Antibody Fv variants against a Bacteroidales DUF3037 domain-containing protein

Target sequence: MQESHLYEYAVLRYLPRVERDEFINVGLIMMSKRRRWIRAAVNVDAKRMSVFDNELSHGEILRQLDGVIAVAEGKPSAGPMAANPVEERFRWLTAVRSACIQTSRPHPGKTDNLDATFDRLFEELVL

Starting Fv sequence: VH: QVQLVQSGAEVKKPGASVKVSCKASGYTSTSPYMNWVRQATGQGLEWMGWMTLSGKKTGYAQKFQGRVTMTRNTSISTAYMELSSLRSEDTAVYYCARPDYEDPTASSNALGVWGQGTTVTVSS VL: QSVLTQPPSVSAAPGQKVTISCSGSSSDIQYLRMYWYQQLPGTAPKLLIYSNDDRPSGIPDRFSGSKSGTSATLGITGLQTGDEADYYCGTHELYNPLATVFGGGTKLTVL

The predicted pose of the binder on its target:
């Protein structure tokens, strides 16, 4: 019998103008504390973005999202937070912020296959 | 350990179509993005497109738009790439490739797992 | 849109160091993750470097990657005859980040 894994996920959001509370989904972060597993991926659709009055350039958006990915992956070059355990990195990445790159609240779940669930959620929520 | 096993070599005439298969073994077909890459003799790598696990979303390189179709049969863990209206310049080795989810690099979308390649020859 | 330019060939003797450059046609490369692939004769490509400077499991540390400005570099130290291969840089498109772009490739000859 395969063990079920508890996970949490959050959707990465880009807010063209923070004060308007409008956003588009640009990525996904998912974490399982017990499996010491974390994964993040992004997709920025420039055509969706073009309908907004954007505070950030496309390149700056990608740079900030790359920083999110680097912390999630635990890359030493991403700074001191990247050295922390996966749950601490996830909590830091999903903290409430007043910035153009934000997340949804974390959503809990259970799965037999973390990577398959990530892939399904990314397709449904981001693509 | 994931392996991608592709169908055998094909010889086609100009104007025909070819459908190359790529079967995942030793691991489920849970990869979100199967990619296809081709390489003509003595030439570099050329990305053709990607397809999601469900087969519902695809992204094709502009050069192949309208000629390429990517599909999947999840019950047999197999992805397909079909290229129509073949020309002699389509003669190449065709690879399927995807991220390696058993490696910490999975979050990068880098192509860590490759099929062995399928030679397609288009000649009159 | 992005075009990645590599030298067509490089050569060096066993035990020496070599670098292979990969230059973008636009400034967008500064925002993009760079990858490197090795293709030994008659085989499928193999991922050597991802995310500019990281190595997959099983890749020895004599292979290194870096990115500066609009250019990426693959470094190989302690050259071995088995390193003779074609090397491709790769990245993704700015507006379609799931789309892969490859450089033209560099043939490494170990003399």
């Amino acid at each position: 019998m395969q063990e079920s894994h508890l996970y949490e996920y959050a959707v990465l959001r880009y807010l063209p103008r923070v004060e308007r509370d409008e956003f588009i989904n640009v990525g996904l972060i998912m974490m399982s504390k017990r499996r010491r597993w974390i994964r993040a991926a992004v997709n920025v659709d420039a055509k969706r973005m073009s309908v907004f009055d954007n505070e950030l350039s496309h390149g700056e958006i990608l740079r900030q999202l790359d920083g999110v990915i680097a912390v999630a992956e635990g890359k030493p070059s991403a700074g001191p937070m990247a050295a922390n355990p996966v749950e601490e990195r996830f909590r830091w990445l999903t903290a409430v912020r007043s910035a153009c790159i934000q997340t949804s609240r974390p959503h809990p779940g259970k799965t037999d296959n973390l990577d398959a669930t990530f892939d399904r959620l990314f397709e449904e929520l981001v693509l | 350990q994931v392996q991608l096993v592709q169908s055998g070599a094909e010889v086609k005439k100009p104007g025909a179509s070819v459908k190359v298969s790529c079967k995942a073994s030793g691991y489920t077909s849970t990869s979100p993005y199967m990619n296809w890459v081709r390489q003509a003799t003595g030439q570099g790598l050329e990305w053709m497109g990607w397809m999601t696990l469900s087969g519902k979303k695809t992204g094709y390189a502009q050069k192949f738009q309208g000629r390429v179709t990517m599909t999947r049969n999840t019950s047999i863990s197999t992805a397909y790439m079909e290229l129509s209206s073949l020309r002699s310049e389509d003669t190449a080795v065709y690879y399927c490739a995807r991220p390696d989810y058993e490696d910490p690099t999975a979050s990068s979308n880098a192509l860590g797992v490759w099929g062995q390649g399928t030679t397609v020859t288009v000649s009159s | 849109q992005s075009v990645l330019t590599q030298p067509p060939s490089v050569s060096a003797a066993p035990g020496q160091k070599v670098t292979i450059s990969c230059s973008g046609s636009s400034s967008d490369i500064q925002y993009l993750r760079m990858y490197w692939y090795q293709q030994l004769p008659g085989t499928a490509p193999k991922l050597l470097i991802y995310s500019n400077d990281d190595r997959p499991s099983g890749i020895p540390d004599r292979f290194s990657g870096s990115k500066s400005g609009t250019s990426a570099t693959l470094g190989i130290t302690g050259l071995q005859t088995g390193d003779e291969a074609d090397y491709y840089c790769g990245t993704h498109e700015l507006y379609n980040p799931l789309a892969t772009v490859f450089g033209g490739g560099t043939k490494l000859t170990v003399l």

The site on this DUF3037 domain-containing protein spans a helical stretch from His58 to Glu73, the nearby loop residue Lys75, a mostly strand segment from Trp37 to Val44, and a helical stretch from Asp115 to Glu123, followed by Leu127. Antibody residues are marked heavy or light and numbered sequentially along each chain; all other residues belong to the target. The structures and the direction of every change in binding are computed, and none has been checked by experiment.

The first design changes light aspartate 53 to lysine in CDR-L2, where the aspartate forms a salt bridge with Lys75. The substitution is predicted to weaken binding and is not kept. The model cannot place this variant reliably, but putting a positive charge beside Lys75 probably turns attraction into repulsion.

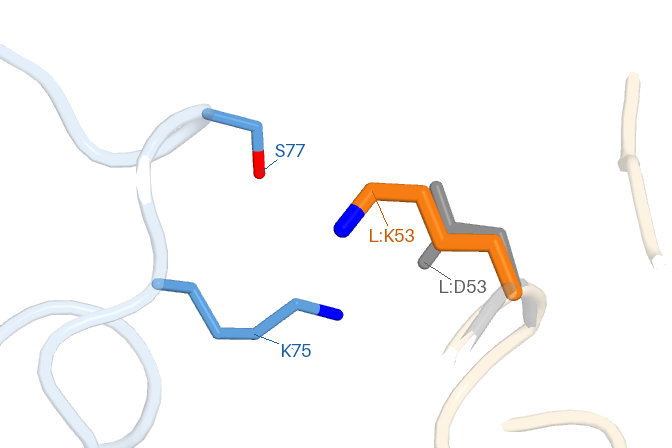
Light aspartate 53 (gray) to lysine (orange) is shown with target Lys75 and Ser77 (blue), the variant laid onto the earlier design's pose. The close-ups each come from a single predicted structure, whose polar contacts are dashed; some don't hold up in repeat predictions, and the text doesn't count them.

The second design combines light arginine 33 to asparagine in CDR-L1 with light aspartate 53 to histidine. The arginine forms salt bridges with Asp66 and Glu73 and rests against Ile69, while the aspartate pairs with Lys75. By the model, this design is far less likely to bind, and the starting design stands. No dependable structure emerges. The loss of charge pairing in both loops is a plausible cause, though the share of each is unknown.

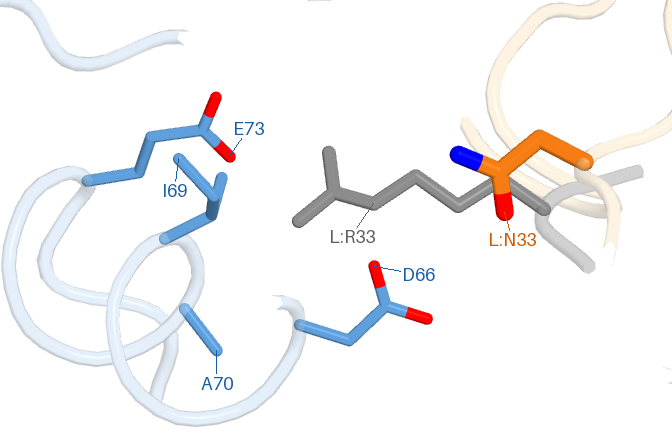
Light arginine 33 to asparagine is shown with target Asp66, Ile69, Ala70 and Glu73.

In CDR-H2, the next design changes heavy threonine 52 to serine and heavy leucine 53 to proline. The threonine lies against Glu123 and hydrogen bonds to it, whereas the leucine has no lasting contact. The pair is predicted to strengthen binding greatly and is carried forward. Heavy Ser52 keeps the Glu123 contacts, heavy Pro53 and heavy Tyr33 settle against Asp119, and heavy Ser54 adds a backbone hydrogen bond to Glu123. Some contacts go, including the bond from heavy Tyr101 to Arg39. Proline restricts the backbone and may hold the loop in a shape that suits this helix, but neither substitution is tested alone.

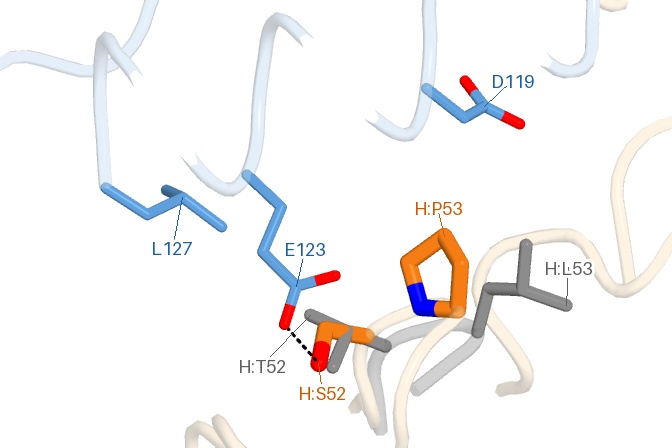
Heavy threonine 52 to serine and heavy leucine 53 to proline are shown with target Asp119, Glu123 and Leu127.

Heavy asparagine 109 to phenylalanine then replaces a CDR-H3 residue that makes no consistent contact. This design is more likely to bind, by the model, and becomes the best design so far. The ring lies against Ala41 and Phe122, and new backbone hydrogen bonds link heavy Ser107 to Arg39 and light Tyr95 to Val44. The gain probably comes from covering a nonpolar patch that the small, polar asparagine leaves unused.

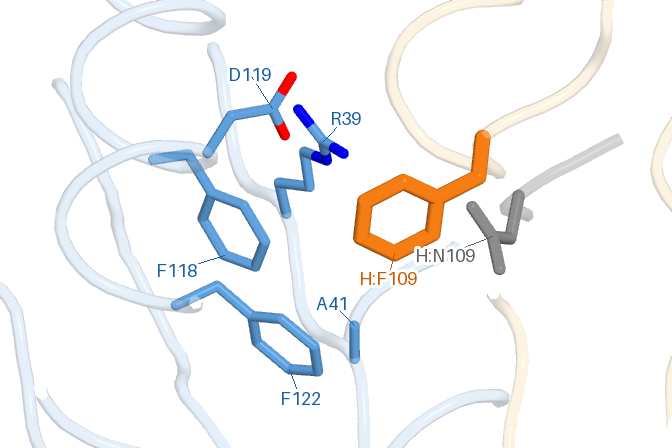
Heavy asparagine 109 to phenylalanine is shown with target Arg39, Ala41, Phe118, Asp119 and Phe122.

Heavy tryptophan 50 to methionine alters a CDR-H2 residue that rests on Leu127. Predicted binding is about the same, and the tryptophan stays. The methionine has no stable contact, which suggests that this packing against Leu127 contributes little.

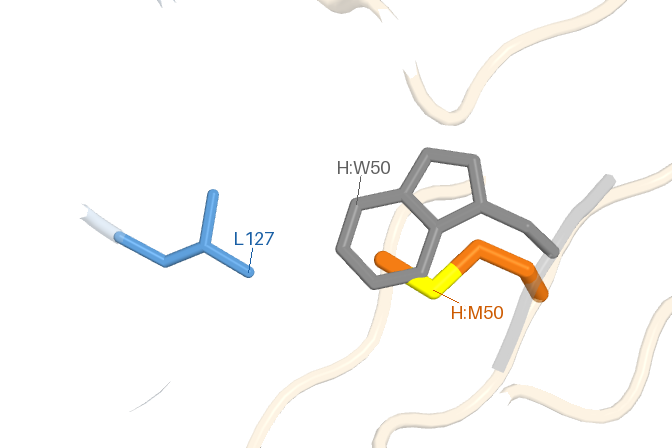
Heavy tryptophan 50 to methionine is shown with target Leu127.

In CDR-L3, light leucine 94 to glycine comes with light tyrosine 95 to methionine. The leucine touches His58 and Leu62. The tyrosine lies among Val44, His58, Ile61, Leu62 and Leu65, hydrogen bonds to His58, and makes backbone bonds with Asn43 and Val44. Together the substitutions are predicted to strengthen binding, and both are kept. Light Gly94 has no steady partner, while light Met95 retains the Val44 backbone bond and fits against Val42, Val44, Leu62, Leu65 and Asp66. Heavy Phe109 also gains contact with Phe118. A flexible side chain may suit this largely aliphatic surface, and glycine may let the loop adjust, but their effects cannot be separated.

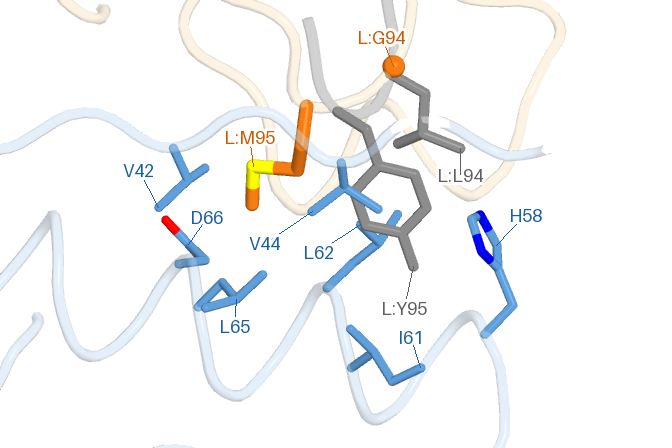
Light tyrosine 95 to methionine and light leucine 94 to glycine are shown with target Val42, Val44, His58, Ile61, Leu62, Leu65 and Asp66.

The seventh design changes heavy serine 54 to arginine and heavy phenylalanine 109 to tyrosine. The serine hydrogen bonds to Glu123, and the phenylalanine now sits on Ala41 and Phe118. By the model, binding is about as likely as before, so neither substitution is adopted. Heavy Arg54 loses hold of the target, while heavy Tyr109 contacts Arg39, Phe118 and Asp119, with a hydrogen bond to the aspartate. Gains at one position may offset losses at the other.

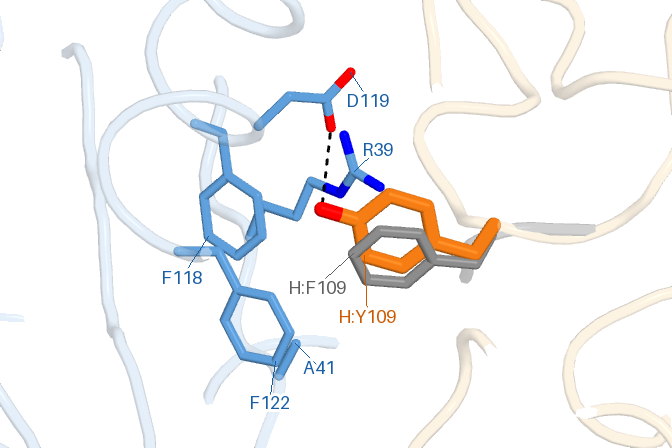
Heavy phenylalanine 109 to tyrosine is shown with target Arg39, Ala41, Phe118, Asp119 and Phe122.

Heavy threonine 30 to methionine lengthens a CDR-H1 side chain that only grazes Asn113 and Ala116. The substitution leaves predicted binding essentially unchanged and is dropped. The methionine packs against both residues, but this surface may be too peripheral to repay ordering a long side chain.

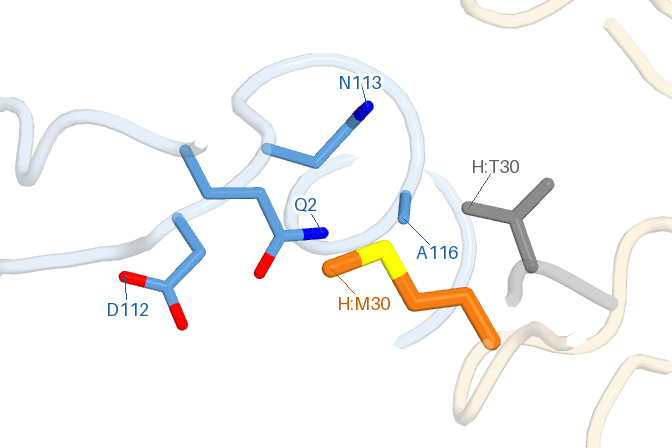
Heavy threonine 30 to methionine is shown with target Gln2, Asp112, Asn113 and Ala116.

Heavy serine 52 to histidine returns to a CDR-H2 position that touches and hydrogen bonds to Glu123. The design is less likely to bind, by the model, and serine is retained. Histidine preserves those contacts, yet heavy Tyr33 and heavy Ser54 lose backbone-mediated bonds with Glu123, and heavy Pro53 leaves Asp119. The bulkier ring appears to displace its neighbours.

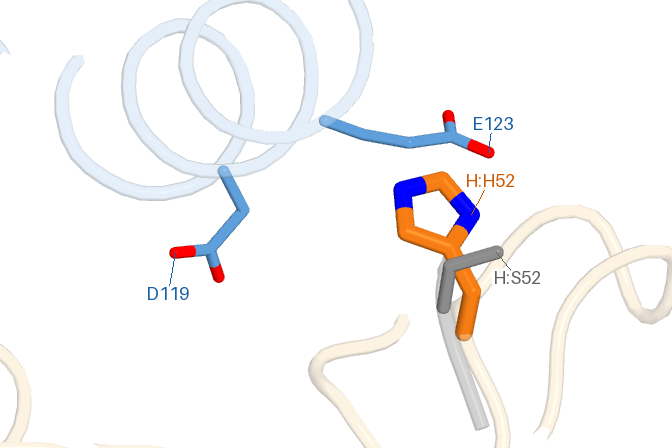
Heavy serine 52 to histidine is shown with target Asp119 and Glu123.

The tenth design pairs heavy serine 107 to isoleucine in CDR-H3 with light tyrosine 31 to phenylalanine in CDR-L1. The serine touches Arg39 and makes a backbone hydrogen bond to it, and the tyrosine lies along Leu62, Arg63 and Asp66. Modelled binding hardly moves, and the best design so far is unchanged. Both new residues keep the same packing partners, although the Arg39 bond is absent. The tyrosine hydroxyl seems dispensable.

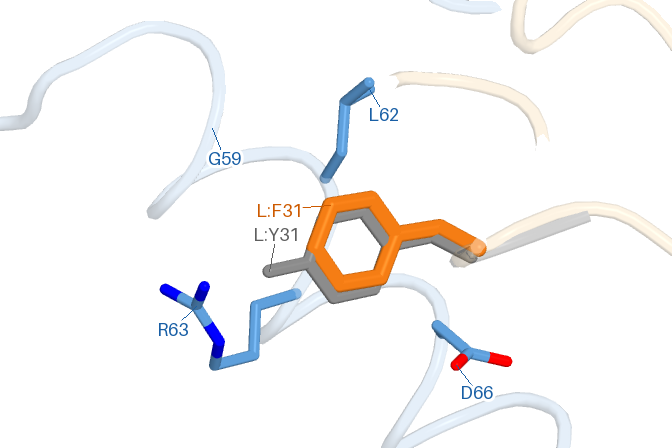
Light tyrosine 31 to phenylalanine is shown with target Gly59, Leu62, Arg63 and Asp66.

Heavy serine 54 to tyrosine and light tyrosine 31 to valine next replace a hydrogen-bonding partner of Glu123 and the ring that covers Leu62, Arg63 and Asp66. This combination is predicted to weaken binding and is set aside. Heavy Tyr54 leaves Glu123 for Arg120 and the backbone of Ala116. Light Val31 contacts Val42, Leu62, Leu65 and Asp66, while heavy Tyr33 and heavy Trp50 lose Leu127. These changes suggest that the Fv shifts into a poorer fit, for which either substitution could be responsible.

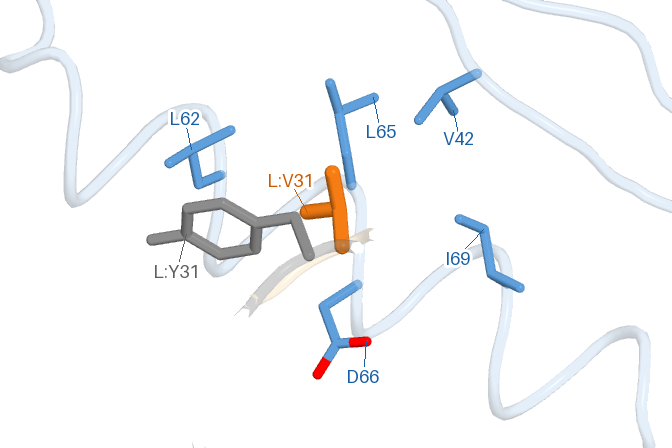
Light tyrosine 31 to valine is shown with target Val42, Leu62, Leu65, Asp66 and Ile69, the old binder laid onto the new pose.

The twelfth design changes heavy phenylalanine 109 to asparagine and light methionine 95 to tyrosine, restoring the starting residues there. The phenylalanine covers Ala41 and Phe118, and the methionine contacts Val42, Val44, Leu62, Leu65 and Asp66. By the model, the result is less likely to bind, so both residues stay as they were. Heavy Asn109 merely brushes Arg39, while light Tyr95 keeps Val44 and Leu62 and turns toward His58 and Ile61. The earlier single substitution at heavy 109 suggests that losing the ring explains at least part of the decline.

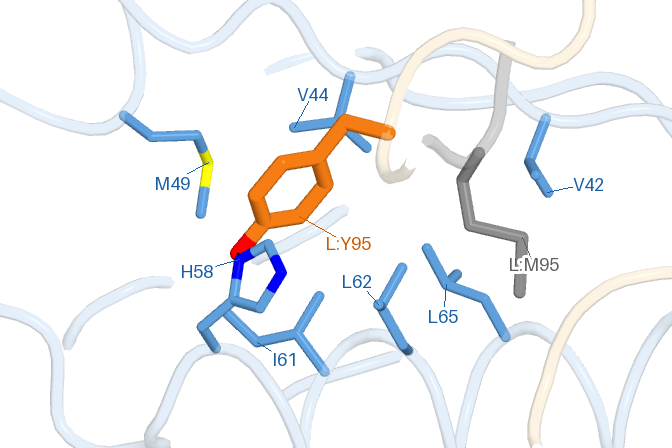
Light methionine 95 to tyrosine is shown with target Val42, Val44, Met49, His58, Ile61, Leu62 and Leu65.

Heavy proline 104 to glycine in CDR-H3 accompanies light arginine 33 to tyrosine. The proline scarcely reaches Trp37, and the arginine forms salt bridges with Asp66 and Glu73. Binding is predicted to stay about level, and the pair is not carried forward. Heavy Gly104 makes no regular contact, while light Tyr33 lies against Ile69, Glu73 and Lys75 and hydrogen bonds to Glu73. These contacts may make up for the salt bridges, so a positive charge here does not appear essential.

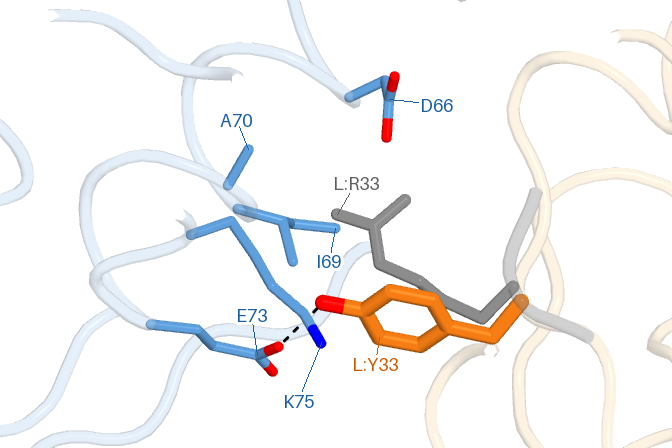
Light arginine 33 to tyrosine is shown with target Asp66, Ile69, Ala70, Glu73 and Lys75.

Light asparagine 96 to serine shortens a CDR-L3 residue in marginal contact with Val42 and Asn43. The model finds no appreciable difference in binding, and asparagine remains. The serine touches Asn43 and hydrogen bonds to it, but such a bond may do little more than replace one with water.

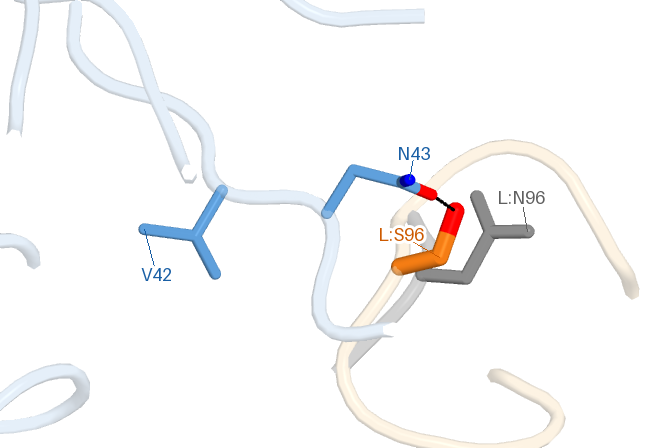
Light asparagine 96 to serine is shown with target Val42 and Asn43.

In the same loop, light methionine 95 to isoleucine is combined with light proline 97 to tryptophan. The methionine reaches from Val42 and Val44 to Leu62, Leu65 and Asp66, whereas the proline only skims Ala41 and Val42. This design is about equally likely to bind, by the model, and is not adopted. Light Ile95 keeps the Val44 backbone bond but packs only against Val44 and Leu62. Light Trp97 covers Ala41, Val42 and Ile69 and bonds backbone to backbone with Val42, while heavy Phe109 loses Phe118. Nonpolar contact seems to be redistributed with no net gain.

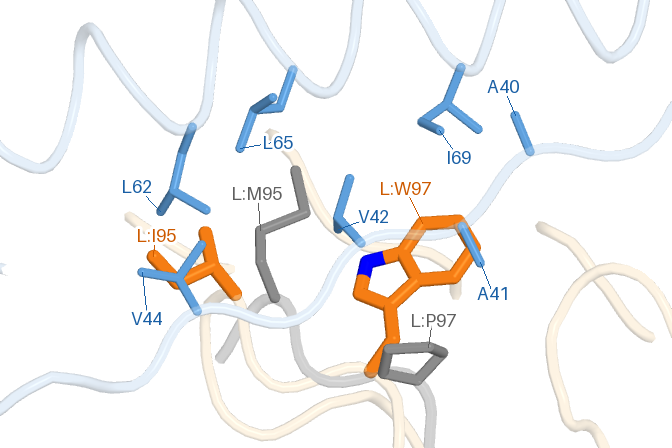
Light methionine 95 to isoleucine and light proline 97 to tryptophan are shown with target Ala40, Ala41, Val42, Val44, Leu62, Leu65 and Ile69.

The best design overall is the sixth, which carries heavy Ser52, heavy Pro53, heavy Phe109, light Gly94 and light Met95. By the model, it is far more likely to bind than the starting design.

Its sequence is: VH: QVQLVQSGAEVKKPGASVKVSCKASGYTSTSPYMNWVRQATGQGLEWMGWMSPSGKKTGYAQKFQGRVTMTRNTSISTAYMELSSLRSEDTAVYYCARPDYEDPTASSFALGVWGQGTTVTVSS VL: QSVLTQPPSVSAAPGQKVTISCSGSSSDIQYLRMYWYQQLPGTAPKLLIYSNDDRPSGIPDRFSGSKSGTSATLGITGLQTGDEADYYCGTHEGMNPLATVFGGGTKLTVL

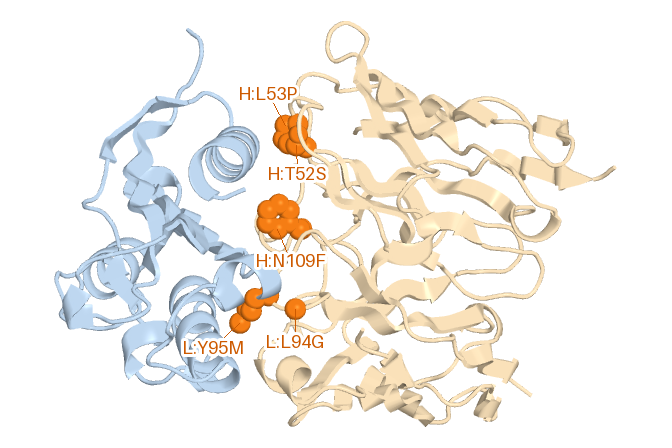
The whole final complex is shown with the target in pale blue, the binder in pale orange and the side chains that differ from the start as orange spheres.

The predictions favor a binder that covers this target's nonpolar patches and complements the charges beside them. Heavy 109 is best served by an aromatic ring near Ala41, Phe118 and Phe122. At light 95, methionine alongside light Gly94 suits the surface around Val44, Leu62 and Leu65, and its backbone bond to Val44 persists with tyrosine or isoleucine. Against Asp119 and Glu123, the favored CDR-H2 has small hydrogen-bonding residues at heavy 52 and 54 around heavy Pro53. Light 53 is best kept acidic opposite Lys75. Light 33 appears to accept arginine or tyrosine against Glu73, and light 31 either tyrosine or phenylalanine.

The predictions disfavor lysine at light 53, the joint loss of the salt bridges at light 33 and 53, a bulky ring at heavy 52, asparagine at heavy 109, and heavy Tyr54 combined with light Val31. Extra contacts at heavy 30 or light 96 bring no predicted benefit, and a substitution that keeps its own contacts can still cost those of its neighbours.